Designing an antibody against a spider BAR domain-containing protein

The target was a BAR domain-containing protein from the spider group Araneoidea, possibly just one domain of it. Its binding site was mostly helical, formed by a stretch near the start of the chain and another near the end.

Target sequence: MDALKTKRKSLRTSFTATANKLKECLAKKEDAKDGDKLRALNSQLEDKFLRLDEIQNKISSLLLENTDTAAEYETDFQAAEDYRDNFLELINPS

The binder was an antibody Fv, made of heavy and light variable domains.

Starting design: VH: QVQLVESGGGLIQPGGSLRLSCAVSGFTSRPKSSTWVRQAPGKGLEWVSVIGSFGYINYADSVVGRFTISRDNSKNTLYLQMNSLRAEDTAVYYCASYGLDPEYFELRYYWGQGTLVTVSS VL: DIQMTQSPSTLSASVGDRVTITCRASQSIGDNLAWYQQKPGKAPKLLIYDADSLVSGVPSRFSGSGSGTEFTLTISSLQPDDFATYYCQQEDSSLRLTFGQGTKVDIK

The two are predicted to dock like this:
Amino acid sequence: MDALKTKRKSLRTSFTATANKLKECLAKKEDAKDGDKLRALNSQLEDKFLRLDEIQNKISSLLLENTDTAAEYETDFQAAEDYRDNFLELINPS
Amino acid sequence: QVQLVESGGGLIQPGGSLRLSCAVSGFTSRPKSSTWVRQAPGKGLEWVSVIGSFGYINYADSVVGRFTISRDNSKNTLYLQMNSLRAEDTAVYYCASYGLDPEYFELRYYWGQGTLVTVSS
Amino acid sequence: DIQMTQSPSTLSASVGDRVTITCRASQSIGDNLAWYQQKPGKAPKLLIYDADSLVSGVPSRFSGSGSGTEFTLTISSLQPDDFATYYCQQEDSSLRLTFGQGTKVDIK
């Protein structure tokens, strides 16, 4: 459990840094037109999210195996879903 | 930006009741858990109660049976109903909510500014 | 219940000093530890979450370290704005929050 949470934390930190770069690029008119930069950031975010999703599935399974962590599982699962929804909004803006 | 604003504090006599409110805005969706924390004058921070995403509820031993946490999702508002108030309940009451801030992509607790409850004769 | 013990309870320091505050948990909490700064009359301000993750906008002179039962908040070069009380906090699997008793950093 602790090793998985450490890996997730490292990936979330890296994901957040890349997500913030993408948001900065989208907010600046000149940077928002740089297709190569935006594609690179999107690809980095997709890769990081897939790796996060794999780790999240392992953590969720371990939390479900123990009735003492039922409250933690529900909060943890909903937080992970928020990461996913915000990632999808970020790479697919309307 | 995430914002939490508490209200409903005031002066009350022992045995009285107050209801605190915390208006929450700026999360991407509903907070994943919401919490009341209090601080007596000159003292440290003391956890009071939590409500989870599916309605899980827990209380500190010092308030169980007297305080009730609740949430109105349609108003994005957290409540703390405080009954049978005692002098030792005198504190600044803070609300805090756990969730994702879409501006910074940070998953953490966010805090309000607090509301003062004074219980005295 | 998990207990959080901070040391020292108070310290005196000068601008420019390196300040270190420790927090000990009564049992392992992994890296699930936060650091808060609080000034008189103000709400607690989150500085660090998950033991070492710096909140956006918090100055880089603040850093956190540790895992398991021992954690450290470091201010590399104390500034006038840093005189405050600091709290560590953890959240357990029942969503209970537990705070350390606080460390007051005073001007020397």
């Amino acid at each position: 459990m602790d090793a998985l949470k450490t890996k997730r934390k490292s990936l979330r930190t890296s994901f957040t840094a890349t997500a913030n770069k993408l948001k900065e690029c989208l907010a600046k008119k000149e940077d928002a037109k740089d297709g190569d930069k935006l594609r690179a950031l999107n690809s980095q975010l997709e890769d990081k999210f897939l790796r996060l999703d794999e780790i999240q599935n392992k953590i969720s399974s371990l939390l479900l195996e123990n009735t003492d962590t039922a409250a933690e599982y529900e909060t943890d699962f909903q937080a992970a879903e928020d990461y996913r929804d915000n990632f999808l909004e970020l790479i697919n803006p309307s | 930006q995430v914002q939490l604003v508490e209200s409903g504090g005031g002066l009350i006599q022992p045995g009285g009741s107050l209801r605190l409110s915390c208006a929450v805005s700026g999360f991407t969706s509903r907070p994943k858990s919401s919490t009341w924390v209090r601080q007596a004058p000159g003292k440290g921070l003391e956890w009071v109660s939590v409500i989870g995403s599916f309605g899980y509820i827990n209380y500190a031993d010092s308030v169980v049976g007297r305080f009730t946490i609740s949430r109105d999702n349609s108003k994005n508002t957290l409540y703390l109903q405080m009954n049978s108030l005692r002098a030792e309940d005198t504190a600044v009451y803070y609300c805090a909510s756990y969730g994702l801030d879409p501006e910074y992509f940070e998953l953490r607790y966010y805090w309000g500014q607090g509301t003062l409850v004074t219980v005295s004769s | 219940d998990i207990q959080m013990t901070q040391s020292p309870s108070t310290l005196s320091a000068s601008v420019g000093d390196r300040v270190t505050i420790t927090c000990r948990a009564s049992q392992s909490i992994g890296d699930n530890l936060a650091w808060y700064q609080q000034k008189p009359g103000k709400a607690p301000k989150l500085l660090i979450y998950d033991a070492d993750s710096l909140v956006s906008g918090v100055p880089s002179r603040f850093s956190g370290s540790g895992s398991g039962t021992e954690f450290t908040l470091t201010i590399s070069s104390l500034q006038p704005d840093d005189f405050a009380t600091y709290y560590c906090q953890q959240e357990d699997s029942s969503l209970r929050l537990t705070f350390g008793q606080g460390t007051k950093v005073d001007i020397k």

Numbering runs sequentially along each chain, without an antibody numbering scheme. Binder residues are labelled heavy or light, and all others belong to the target. The site ran from K9 to K23 and from D68 to L90, mixing charged and hydrophobic side chains.

Every structure and every change in binding was a computed prediction, and none was checked by experiment. Each variant was built on and compared with the template, meaning the best design so far.

The first substitution was heavy S33P in CDR-H1, where the serine had no steady contact with the target. The variant was far superior by the score and became the template. The proline packed against T75, and nearby contacts shifted, with heavy R30 gaining a salt bridge to D85 and the heavy S53 backbone a hydrogen bond to E74. Proline probably both supplied nonpolar surface and steadied the loop.

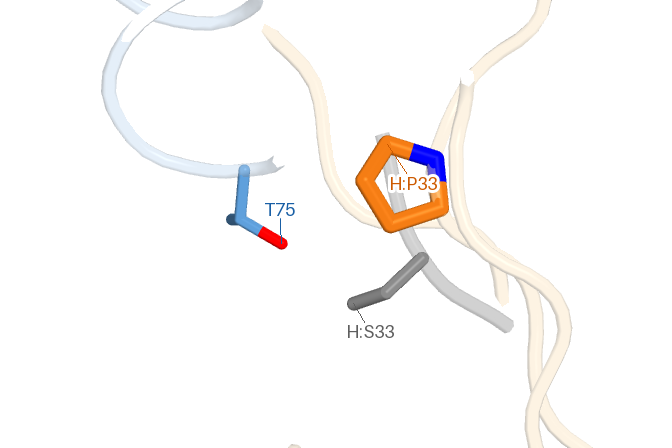
Heavy S33P is shown beside target T75, with the old side chain gray, the new one orange and target residues blue. Throughout, dashed lines are the polar contacts of just the one model drawn; the text follows the consensus of the predictions, so the two can differ.

The next variant combined heavy R30N, G99N and L100I. The arginine had touched Q78 and paired with D85, while in CDR-H3 the glycine grazed D82 and the leucine lay against D82, Y83 and N86. It was inferior by the score. The salt bridge disappeared, the isoleucine shifted toward A79, and heavy P102 lost its backbone bond to K23. CDR-H3 may have been displaced, though no single substitution could be blamed.

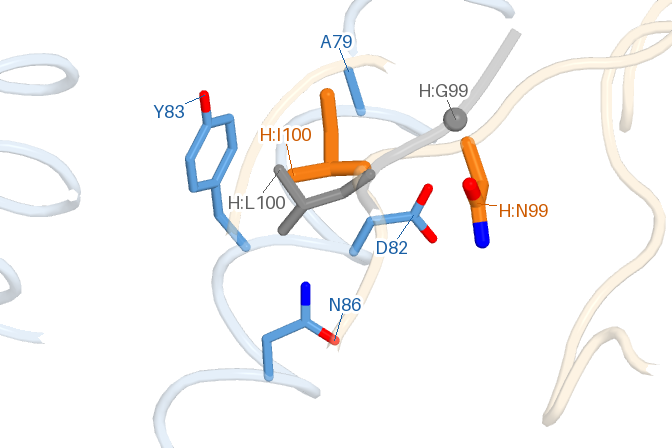
Heavy L100I and G99N are shown with target A79, D82, Y83 and N86.

Heavy K32Q, S53A and L107E followed. The lysine had formed a salt bridge with D82, the serine had met E74 and Q78, and the leucine, in CDR-H3, had rested on A79 and Y83. The score placed this variant far below the template, and no reliable bound structure emerged. Removing a charge pair while putting an acid on a nonpolar patch was a plausible cause.

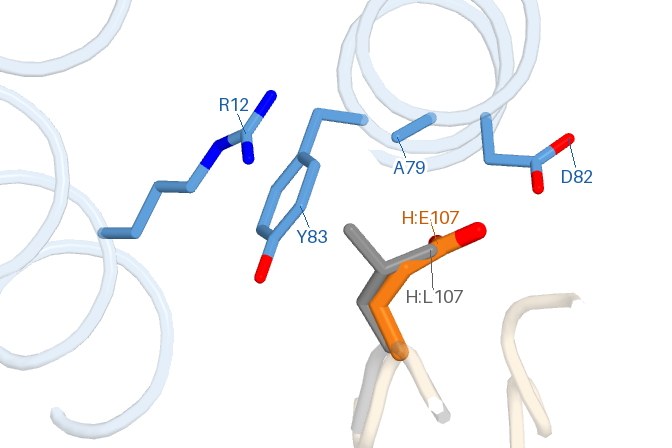
Heavy L107E is shown with target R12, A79, D82 and Y83.

Heavy L107K changed the same leucine, alongside light D52S and S53P in CDR-L2, where the aspartate had paired with K9 and the serine had brushed it. This variant was also far inferior, with its placement on the target uncertain. The patch at A79 and Y83 may have disliked either charge, but the light substitutions could also have been responsible.

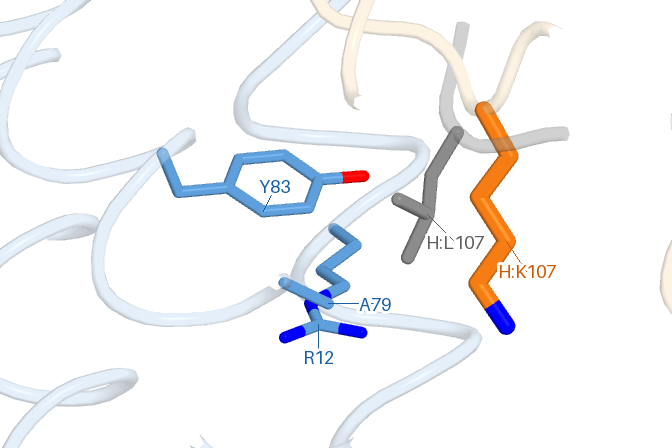
Heavy L107K is shown with target R12, A79 and Y83.

Heavy L100F alone enlarged the side chain lying against D82, Y83 and N86. The score was essentially unchanged, and the template stayed. Phenylalanine touched the same residues, suggesting that a ring fitted here but added little by itself.

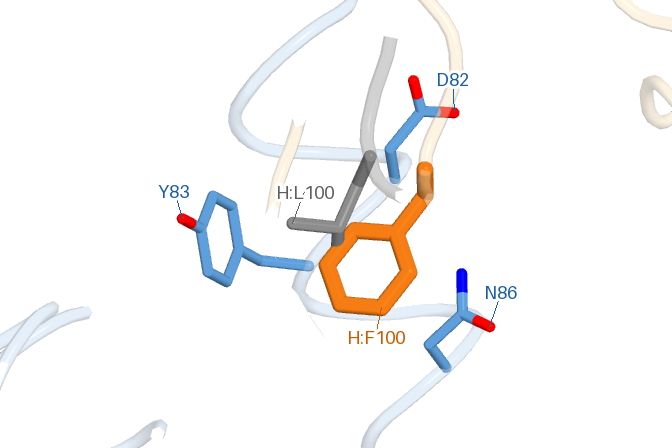
Heavy L100F is shown with target D82, Y83 and N86.

Heavy F105Y was then paired with light S93R. The phenylalanine, in CDR-H3, had reached across F15, T16, A19, K23, N86 and L90, and the serine, in CDR-L3, had shared a backbone hydrogen bond with E72. The pair proved inferior. Although the arginine made a salt bridge to E72, the backbone bond was gone, and the tyrosine lost K23 and L90. Its hydroxyl may have suited this largely nonpolar spot poorly.

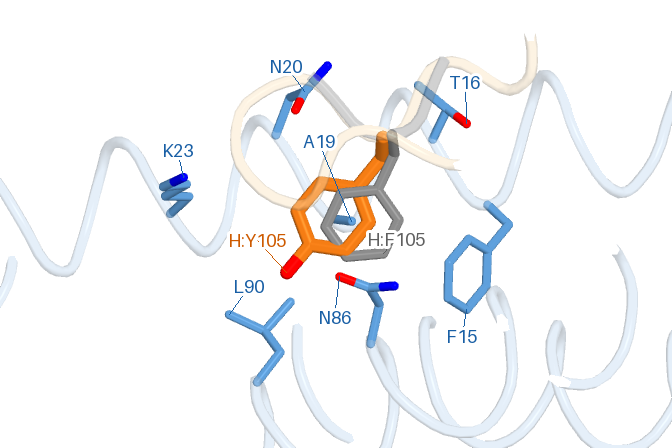
Heavy F105Y is shown with target F15, T16, A19, N20, K23, N86 and L90.

Heavy F54L came with light S53R and L95A. The phenylalanine, in CDR-H2, had packed on E74 and F77, the serine had skimmed K9, and the leucine had touched A71. By the score, the variant was about level with the template. The new leucine kept the backbone bond to E74 but lost F77, and the alanine hardly reached A71. The arginine bonded to T13 but brought its positive charge near K9. Small gains and losses may have cancelled.

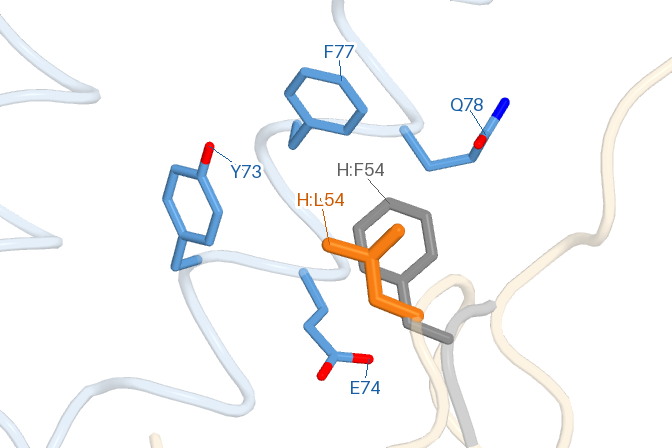
Heavy F54L is shown with target Y73, E74, F77 and Q78.

Heavy P33R, L100F and F105L altered the proline on T75, the leucine against Y83 and the ring spanning F15 to L90. The result was far inferior, and the complex could not be modelled with confidence. Since heavy L100F had been harmless alone, suspicion fell on replacing the compact proline with a long, charged residue and on shrinking heavy F105.

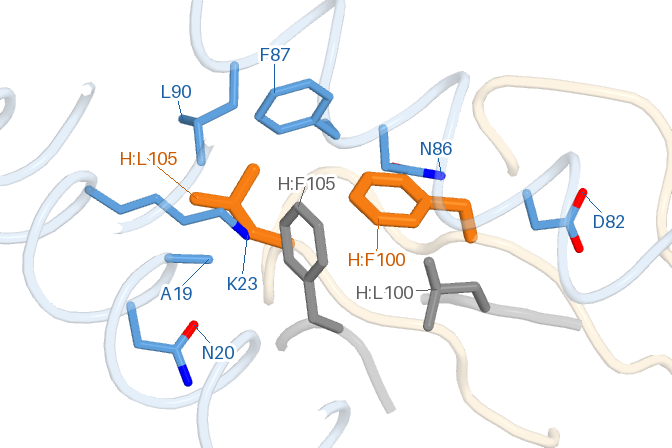
Heavy F105L and L100F, laid onto the template's pose, are shown with target A19, N20, K23, D82, N86, F87 and L90.

Light D50N removed the charge from a CDR-L2 residue that had a backbone hydrogen bond with K9. The score hardly moved. The bond survived, as expected of a contact made through the main chain.

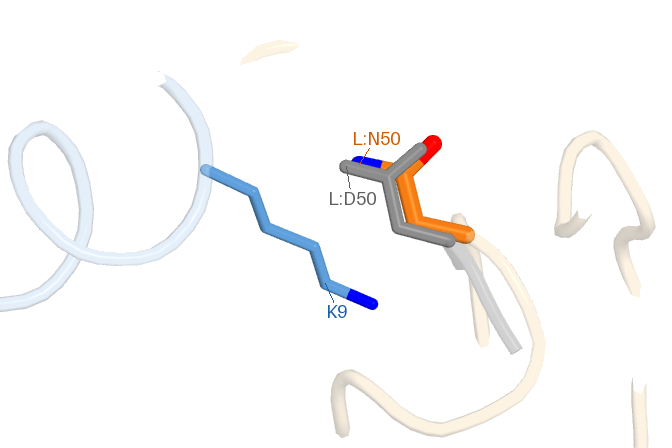
Light D50N is shown with target K9.

Heavy S29V, Y56R and G99S were tried together. The serine and glycine had only grazed D85 and D82, respectively, while the tyrosine, in CDR-H2, had packed on A71 and bonded to E74 through its backbone. This combination was far inferior by the score. The arginine gained a salt bridge to E74, but heavy positions 53, 54 and 56 all lost their backbone bonds to that glutamate. The charge pair was probably a poor exchange for that network.

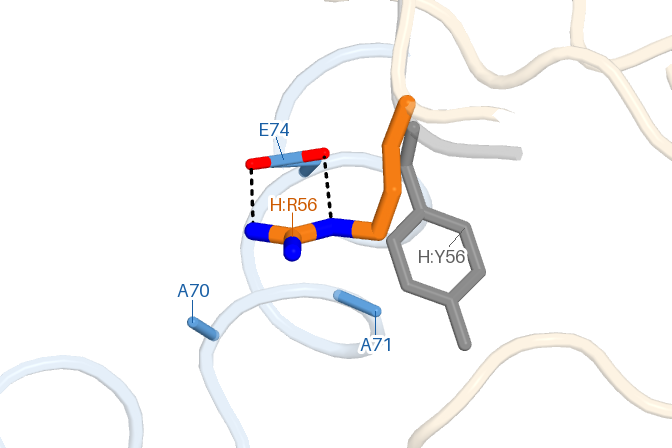
Heavy Y56R is shown with target A70, A71 and E74.

Heavy G52K and light L95M replaced a glycine just within reach of E74 and the leucine on A71. The variant came out inferior. The lysine touched E74 without forming a salt bridge, the methionine moved to T75, and light S93 lost its backbone bond with E72. The longer side chains may have crowded this part of the helix.

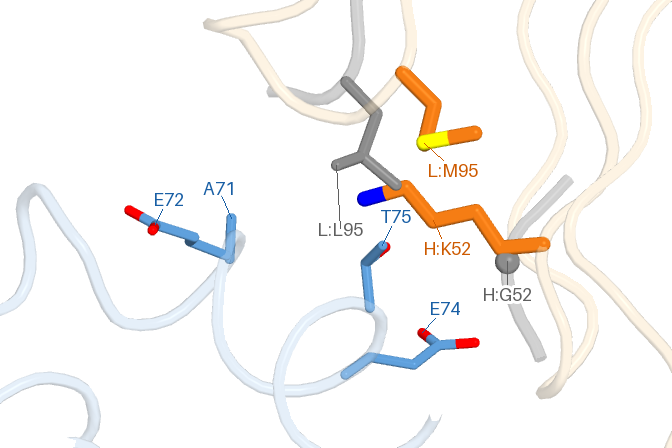
Light L95M and heavy G52K are shown with target A71, E72, E74 and T75.

Heavy R30T and L100I revisited the arginine paired with D85 and the leucine against D82, Y83 and N86. The score was comparable to the template's. The threonine made no lasting contact and the isoleucine kept the leucine's partners, so the D85 salt bridge seemed dispensable. In hindsight, heavy G99N was the likelier problem in the earlier variant containing heavy L100I.

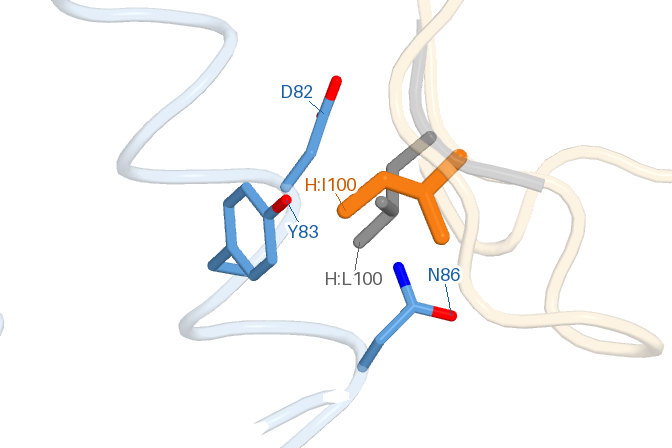
Heavy L100I is shown with target D82, Y83 and N86.

Heavy Y104D and L107F changed a tyrosine lightly touching T16, N20 and K23 and the leucine on A79 and Y83. Far inferior by the score, this variant had no dependable binding orientation. A ring might have been too bulky at heavy 107, or the aspartate might have unsettled the loop.

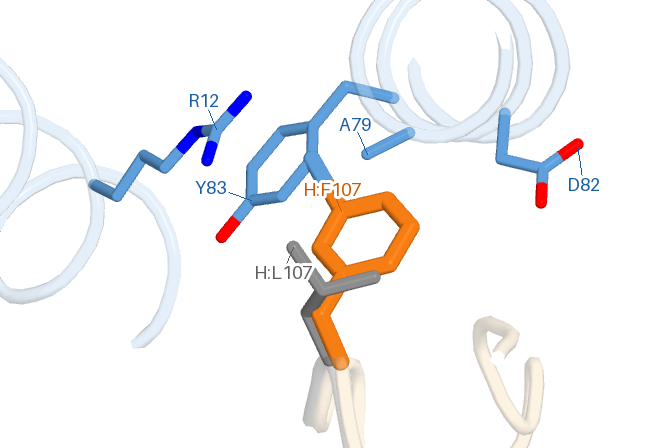
Heavy L107F is shown with target R12, A79, D82 and Y83.

Light D50Q returned to the aspartate whose backbone bond involved K9. It made no appreciable difference to the score. Glutamine preserved the bond as asparagine had, suggesting that the negative charge was unnecessary.

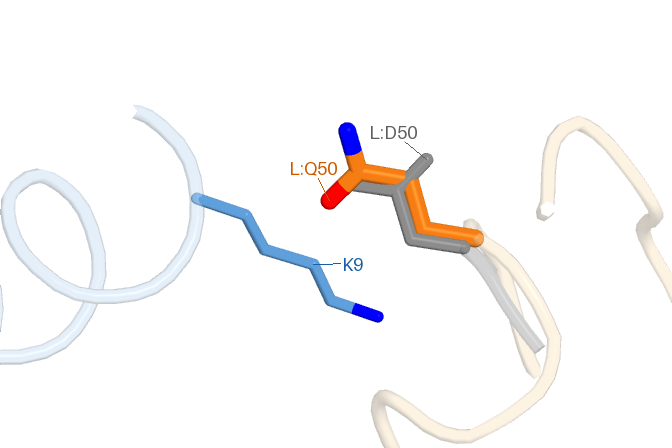
Light D50Q is shown with target K9.

Heavy S53K and P102I replaced the serine that met E74 and Q78 and the proline whose backbone bonded to K23. The variant was far inferior and yielded no trustworthy complex. The lysine may have lacked room, or CDR-H3 may have needed the proline to hold its shape.

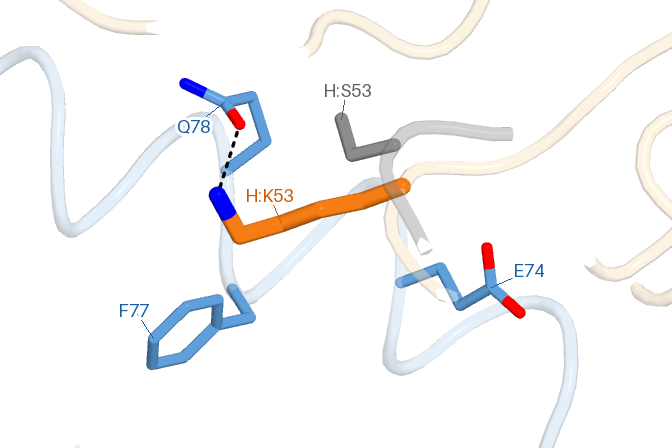
Heavy S53K is shown with target E74, F77 and Q78.

Heavy S53P changed that same serine, together with heavy L100F at the leucine against D82, Y83 and N86. This variant was superior by the score and became the template. The proline packed on E74, T75 and Q78, and the phenylalanine kept the leucine's partners. Heavy Y104 gained a backbone bond to N20, while heavy K32 lost its salt bridge to D82. Because heavy L100F alone had been neutral, the gain probably came from the proline fitting against the helix, either by itself or in concert with the phenylalanine.

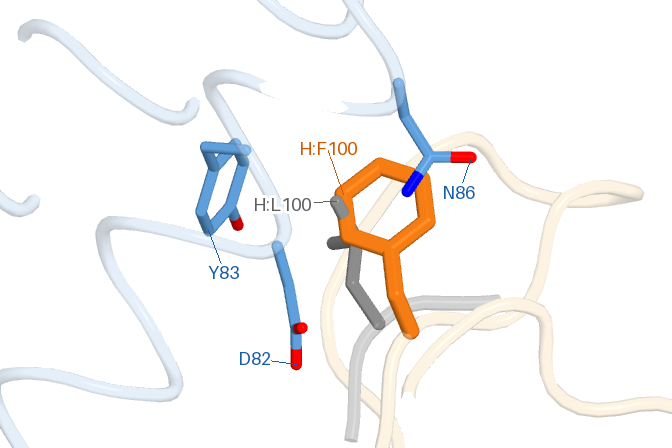
Heavy L100F is shown with target D82, Y83 and N86.

Heavy F54R, Y98A and F100M next removed three rings, which had respectively packed on E74 and F77, grazed T75, and lain against D82, Y83 and N86. The score judged the result inferior. The methionine retained the ring's contacts, but the arginine lost F77 and made no salt bridge to E74, and light S93 let go of D68 and T69. Reduced bulk may have loosened the fit, though the contacts did not single out a cause.

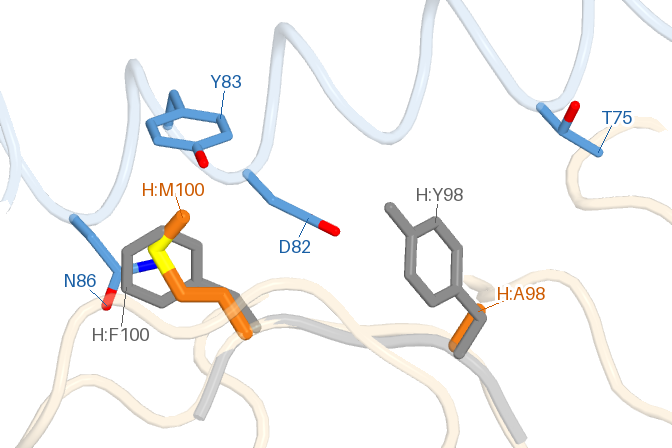
Heavy F100M and Y98A are shown with target T75, D82, Y83 and N86.

Heavy F54L, Y104F and F105W were also combined. In this template, heavy F54 packed on E74 and F77, heavy Y104 bonded to N20 through its backbone, and heavy F105 touched F15, A19, N86 and L90. The variant was superior and became the template. Heavy L54 and F104 kept their backbone bonds, though F77 was lost. The tryptophan held the old ring's contacts and added packing on T16, K23, Y83 and F87. Fuller coverage of the surface between the helices was the likeliest explanation, but the tryptophan was never tested alone.

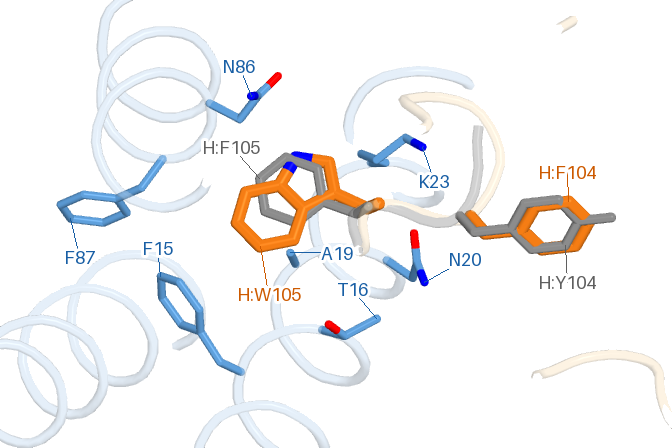
Heavy F105W and Y104F are shown with target F15, T16, A19, N20, K23, N86 and F87.

That variant was the best overall, far superior to the start by the score and with a confidently predicted interface. It carried heavy S33P, S53P, F54L, L100F, Y104F and F105W, with the light chain unchanged.

Final design: VH: QVQLVESGGGLIQPGGSLRLSCAVSGFTSRPKPSTWVRQAPGKGLEWVSVIGPLGYINYADSVVGRFTISRDNSKNTLYLQMNSLRAEDTAVYYCASYGFDPEFWELRYYWGQGTLVTVSS VL: DIQMTQSPSTLSASVGDRVTITCRASQSIGDNLAWYQQKPGKAPKLLIYDADSLVSGVPSRFSGSGSGTEFTLTISSLQPDDFATYYCQQEDSSLRLTFGQGTKVDIK

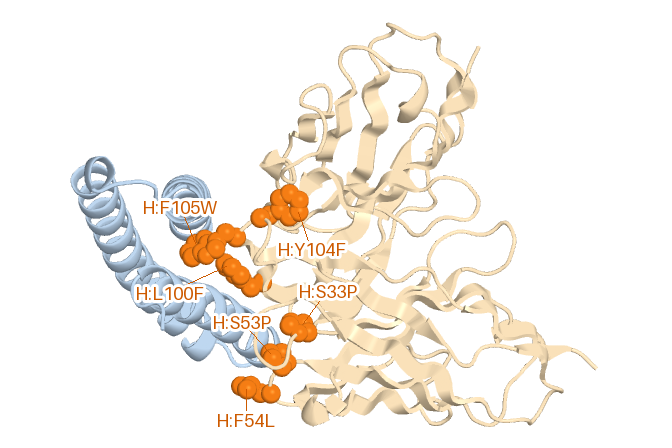
The final complex is shown with the target pale blue, the binder pale orange and side chains that differ from the start as orange spheres.

For this target, the predictions favored an interface centred on CDR-H3. They pointed to a large nonpolar aromatic at heavy 105, spanning F15, A19, Y83, F87 and L90, a hydrophobic residue at heavy 100 against D82, Y83 and N86, and leucine at heavy 107 on A79 and Y83. Backbone bonds from heavy 102, 104 and 105 held K23, N20 and T16. Near T75 they favored prolines at heavy 33 and 53, with the backbone of heavy 54 to 56 bonded to E74. The light chain made peripheral contacts at K9 and from D68 to T75, and light 50 did not need its charge.

The predictions argued against replacing heavy L107, shrinking heavy 105, or adding side chains to the glycines at heavy 52 and 99, although each of these was tried only alongside other substitutions. No variant that introduced a charged residue was superior, even when it formed a salt bridge. Despite the many charges on this surface, the models favored close nonpolar packing and intact backbone hydrogen bonds.